Designing an antibody against the SurA PpiC domain

The starting design is an antibody Fv that sits mainly on loops of the PpiC domain of the chaperone SurA from Saccharophagus degradans.

Target: VNQTRARHILVKTSEILNDAKAEAKLKDIRQQILDGADFAELAKTHSEDIGSRMSGGDLGWATPGTFVPAFEKTMAETKEGEISQPFKSRFGWHIMKVEE

Starting design: VH: QVQLVQSGAEVKKPGASVKVSCKAFGYTFTNYLIHWVRQAPGQGLEWVGWINPDDGDTNYAQKFQGRVTMTRDTSISTAYMELSRLRSDDTAVYYCARSALYKGRLDIWGQGTMVTVSS VL: DIQMTQSPSSVSASVGDRVTIACRASESIGSYLNWYQQRPGKAPQLLIYAASNLQSGVPSRFSGSGSGTDFTLTINSLQPEDFATYYCQQSYDDSWTFGGGTKLEIK

Binder residues are marked HC (heavy chain) or LC (light chain), and unmarked residues are the target's. Numbering is sequential along each chain. Structures and binding changes alike are computed predictions, not measurements.

At the center, HC Tyr102 nestles in a largely aromatic pocket of His8, Asp49, Phe71, Phe91 and His94, while its backbone hydrogen-bonds to that of Val68. Acidic side chains pair with Lys12 and Arg90, and LC Tyr32 lies along the stretch from Gly65 to Glu72. Each step is compared with its parent, the best design so far.

1. Problem: HC Y102F + LC Y92D alters the pocket residue and a tyrosine resting on Pro69. Is this variant predicted to bind better? Solution: No, far worse, so the parent stays. No reliable pose emerges, leaving no contacts to explain the drop.

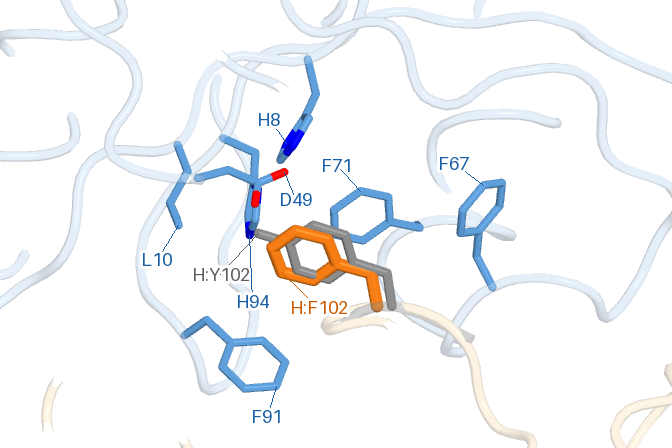
HC Y102F near His8, Phe71 and Phe91, with the old side chain gray, the new one orange and target residues blue. In every panel, a dashed line is a polar contact in that particular model; the text counts only contacts that most of the models share.

2. Problem: HC Y102I + HC R105L replaces the pocket ring and an arginine grazing Thr66. How does predicted binding change? Solution: It stays about the same, and the parent is kept. HC Ile102 retains the backbone bond and touches Leu59, Phe67, Val68 and Phe71. These hydrophobic contacts may make up for the missing ring.

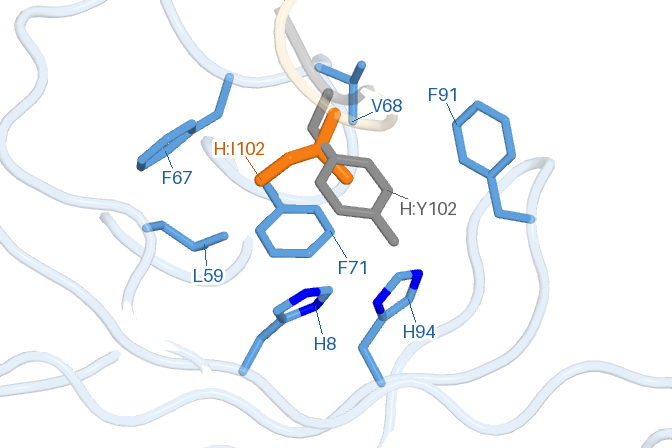
HC Y102I near Leu59, Phe67, Val68 and Phe71.

3. Problem: HC L33I + HC I34M + HC D55N changes, respectively, a Phe91 contact, a residue off the interface and a salt bridge to Lys12. Is the prediction gain, loss or neutral? Solution: Loss, and the parent stays. HC Ile33 touches Arg90 and Phe91, but HC Trp50 loses both, and HC Asn55 only brushes Arg90. The missing charge pair or the disturbed packing could be responsible.

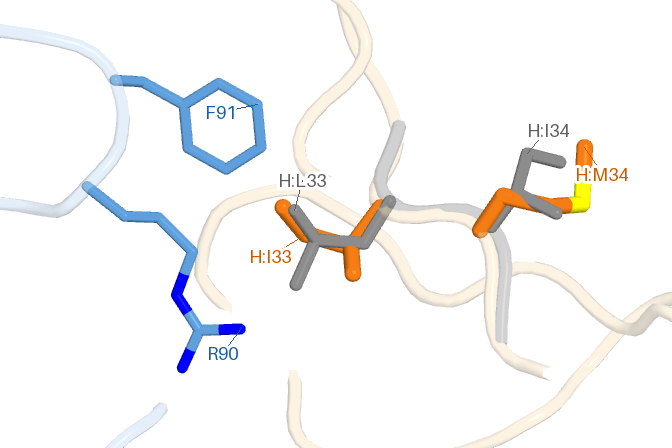
HC L33I + HC I34M with Arg90 and Phe91, the old binder overlaid on the new pose.

4. Problem: HC Y102F + LC S91Y + LC D94E changes the pocket residue, a serine without steady contact and an aspartate paired with Arg90. Should we expect improvement? Solution: Yes, a large one is expected, and this becomes the parent. HC Phe102 keeps the pocket contacts, LC Glu94 lies against Arg90, and LC Tyr91 and HC Arg105 hydrogen-bond to the backbones of Gly65 and Thr66. Any of these may help, but no substitution can be credited alone.

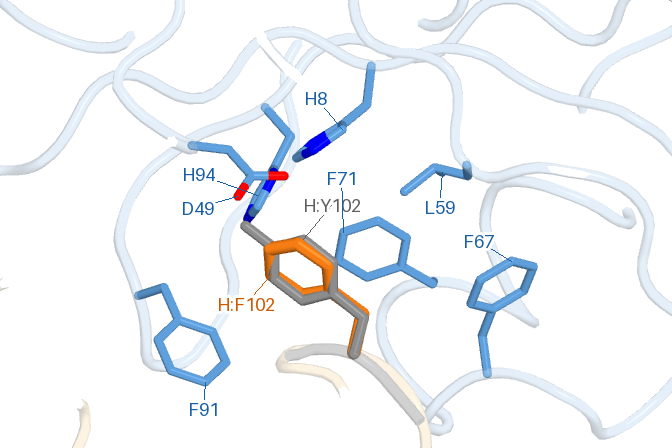
HC Y102F near His8, Asp49, Phe71, Phe91 and His94.

5. Problem: HC N31Y + HC L101V replaces residues touching Gly51 and Phe91, respectively. What does it do to predicted affinity? Solution: It raises it, and both substitutions carry forward. HC Val101 still meets Phe91, while HC Tyr31 covers Ile50 as well as Gly51. The ring plausibly buries more hydrophobic surface, though its effect is not isolated.

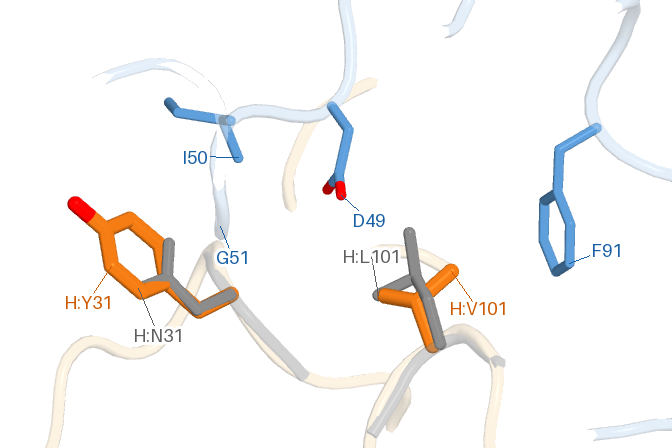
HC N31Y + HC L101V near Ile50, Gly51 and Phe91.

6. Problem: HC Y31S + HC W50F + HC G104N changes that tyrosine, a tryptophan against Arg90 and Phe91, and a glycine skimming Thr66 and Val68. Is this predicted to be the better binder? Solution: No, far worse, and the parent stays. HC Phe50 keeps its partners and HC Asn104 reaches Val68, but HC Ser31 scarcely meets Ile50 or Gly51. HC Asp57 and HC Thr58 also lose their bonds to Arg90, although LC Glu94 gains some. Reduced aromatic coverage may contribute to the drop.

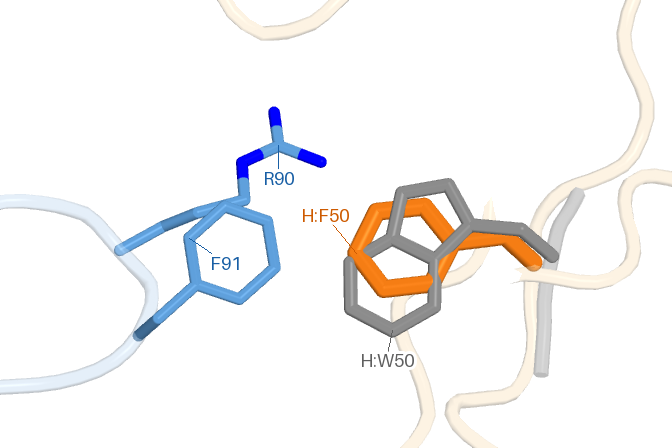
HC W50F near Arg90 and Phe91.

7. Problem: HC G104V + LC S95E replaces the same glycine and a serine with no lasting contact. How does modelled binding respond? Solution: It is essentially unchanged, so neither is kept. HC Val104 touches Val68 and forms a backbone bond with Thr66, while HC Arg105 loses its own bond there, perhaps an even trade. LC Glu95 finds no partner.

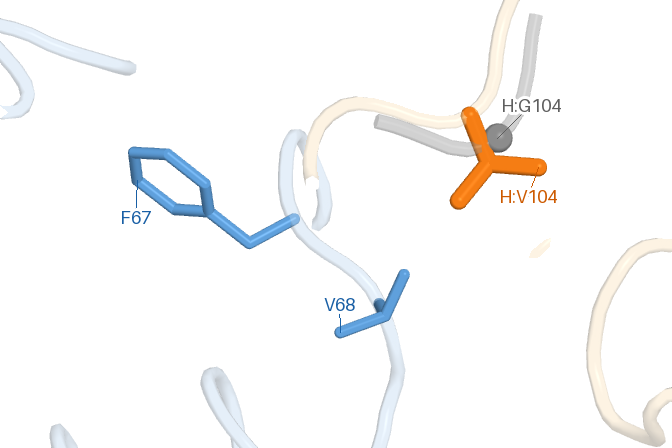
HC G104V near Phe67 and Val68.

8. Problem: HC D54Y replaces an aspartate that pairs with Lys12 and touches Ile50. Gain, loss or neutral for predicted binding? Solution: A large loss, and the parent stays. HC Tyr54 still touches Ile50, but the salt bridge is gone. A neutral ring apparently cannot stand in for a negative charge beside this lysine.

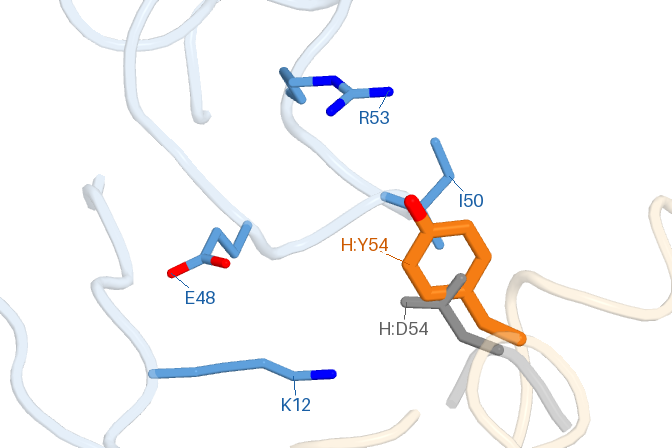
HC D54Y near Lys12, Glu48 and Ile50.

9. Problem: LC E94Y replaces the glutamate lying against Arg90. Should we expect the binder to improve? Solution: No, expect a slight decline, so glutamate stays. LC Tyr94 also rests on Arg90, which may partly offset the lost charge attraction.

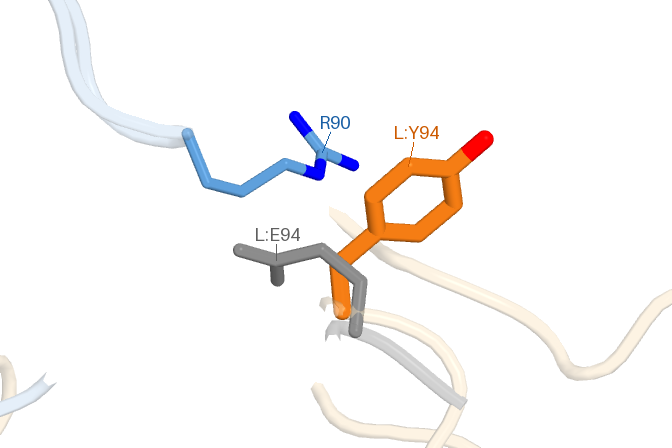
LC E94Y near Arg90.

10. Problem: HC R105H + LC Y91T + LC D93S changes the side chains bonded to the Thr66 and Gly65 backbones, plus an aspartate without steady contact. What happens to predicted affinity? Solution: It rises slightly, giving a new parent. Both bonds disappear, but LC Tyr32 regains its Gly65 contact and its bond to the Phe67 backbone, and HC Phe102 touches Val68. Smaller side chains may let their neighbors settle against this loop.

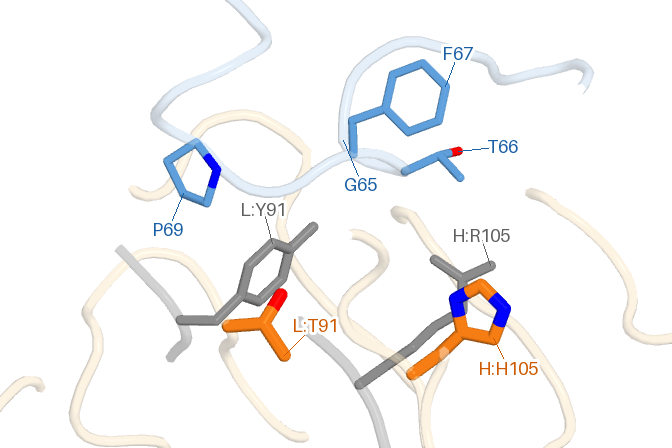
LC Y91T + HC R105H near Gly65, Thr66, Phe67 and Pro69.

11. Problem: HC F102Y restores a hydroxyl to the ring in the pocket. Is this variant predicted to bind better? Solution: No, comparably, and phenylalanine stays. The ring's contacts are unchanged, suggesting the hydroxyl adds little. That points to LC Y92D as the likelier cause of the drop in step 1, although the parent differed.

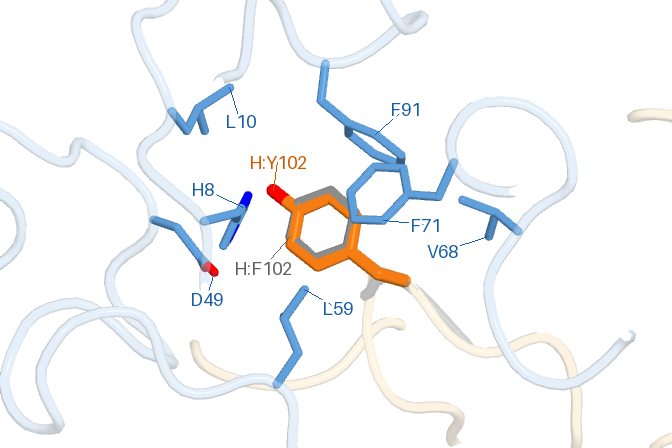
HC F102Y near His8, Asp49, Val68, Phe71 and Phe91.

12. Problem: HC F102H + HC H105Y changes the pocket ring and a histidine grazing Thr66. How does this affect predicted binding? Solution: It erodes it, and the parent stays. HC His102 hydrogen-bonds to Asp49 but loses packing against it, Val68 and His94, while HC Tyr105 still only grazes Thr66. A smaller, more polar ring probably suits the pocket less well.

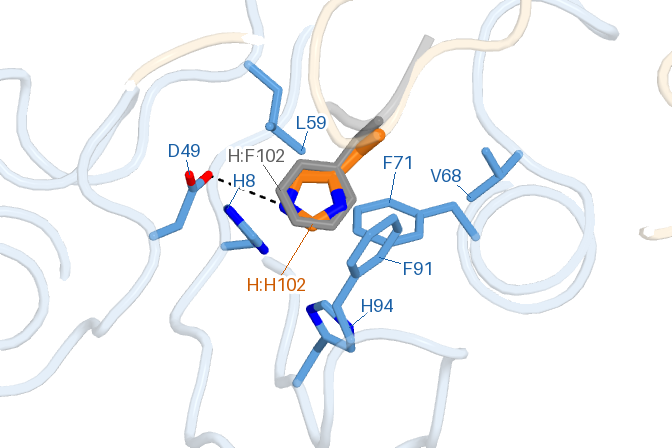
HC F102H near His8, Asp49, Phe71 and His94.

13. Problem: HC P53A + HC A100E changes two residues with no stable hold on the target. Is the prediction gain, loss or neutral? Solution: Neutral, and neither carries forward. The new residues do not engage the target either, which likely explains the result.

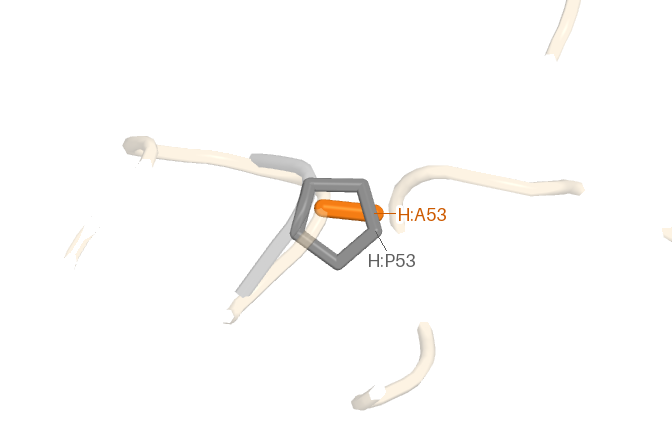
HC P53A, with no target residue close enough to draw.

14. Problem: HC F102Y + HC G104T changes the pocket ring and the glycine skimming Thr66. Should we expect improvement? Solution: No, expect no meaningful change, so the parent stays. HC Tyr102 occupies the pocket, while HC Thr104 bonds to the Gly65 and Thr66 backbones and touches Val68. The contacts do not explain why these additions bring no gain.

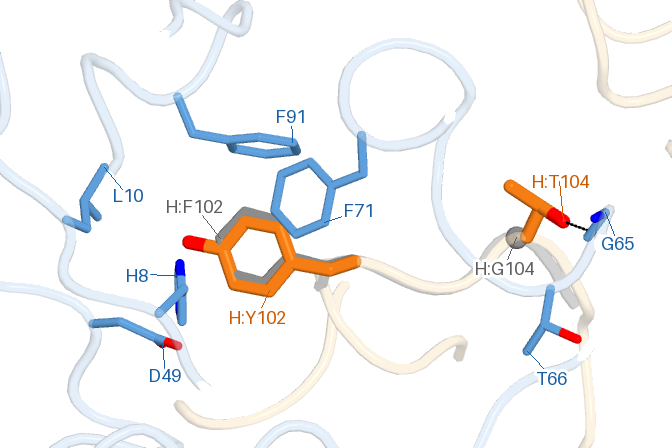
HC F102Y + HC G104T near His8, Gly65, Thr66 and Phe71.

15. Problem: HC G104V alone replaces the glycine beside Thr66. What does it do to predicted affinity? Solution: It raises it slightly, and valine is kept. HC Val104 makes a backbone bond with Thr66 and rests on Phe67 and Val68, whose hydrophobic character probably suits it. The neutral result in step 7 involved a different parent and a second substitution.

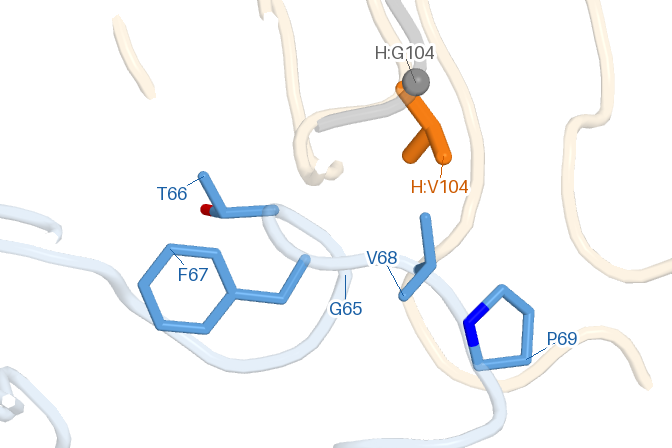
HC G104V near Thr66, Phe67 and Val68.

The best design comes from step 15. It has a confidently modelled interface and is predicted to bind far better than the start, carrying HC N31Y + HC L101V + HC Y102F + HC G104V + HC R105H + LC S91T + LC D93S + LC D94E.

Final design: VH: QVQLVQSGAEVKKPGASVKVSCKAFGYTFTYYLIHWVRQAPGQGLEWVGWINPDDGDTNYAQKFQGRVTMTRDTSISTAYMELSRLRSDDTAVYYCARSAVFKVHLDIWGQGTMVTVSS VL: DIQMTQSPSSVSASVGDRVTIACRASESIGSYLNWYQQRPGKAPQLLIYAASNLQSGVPSRFSGSGSGTDFTLTINSLQPEDFATYYCQQTYSESWTFGGGTKLEIK

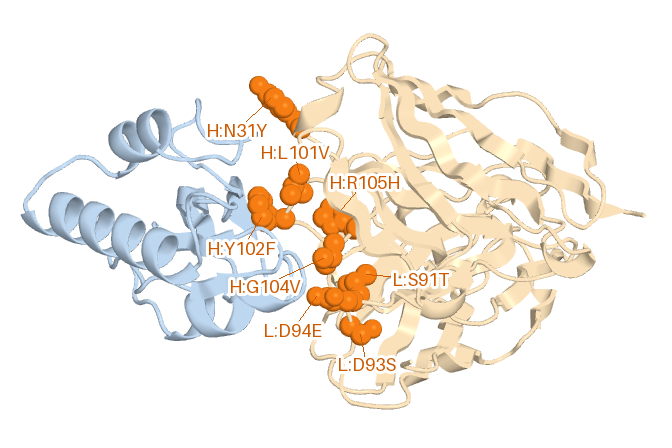
The final complex, with the target pale blue, the binder pale orange and side chains that differ from the start as orange spheres.

For this target, the predictions favor a hydrophobic side chain at HC 102, with its backbone bonded to Val68. Phenylalanine and tyrosine perform alike, and isoleucine is tolerated in the one combination tried. Along the neighboring loop, they slightly favor valine at HC 104, while LC Tyr32 supplies packing and hydrogen bonds.

Around that center, they favor acids facing the target's positive charges: HC Asp54 and probably HC Asp55 for Lys12, and more mildly LC Glu94 for Arg90, which also pairs with HC Asp57. The best design keeps large rings too, HC Tyr31 over Ile50 and HC Trp50 over Arg90 and Phe91.

The clearest change to avoid is trading HC Asp54 for a neutral ring. Shrinking HC Tyr31 or HC Trp50, placing histidine at HC 102 and putting aspartate at LC 92 are also suspect, though each was tried only alongside other substitutions.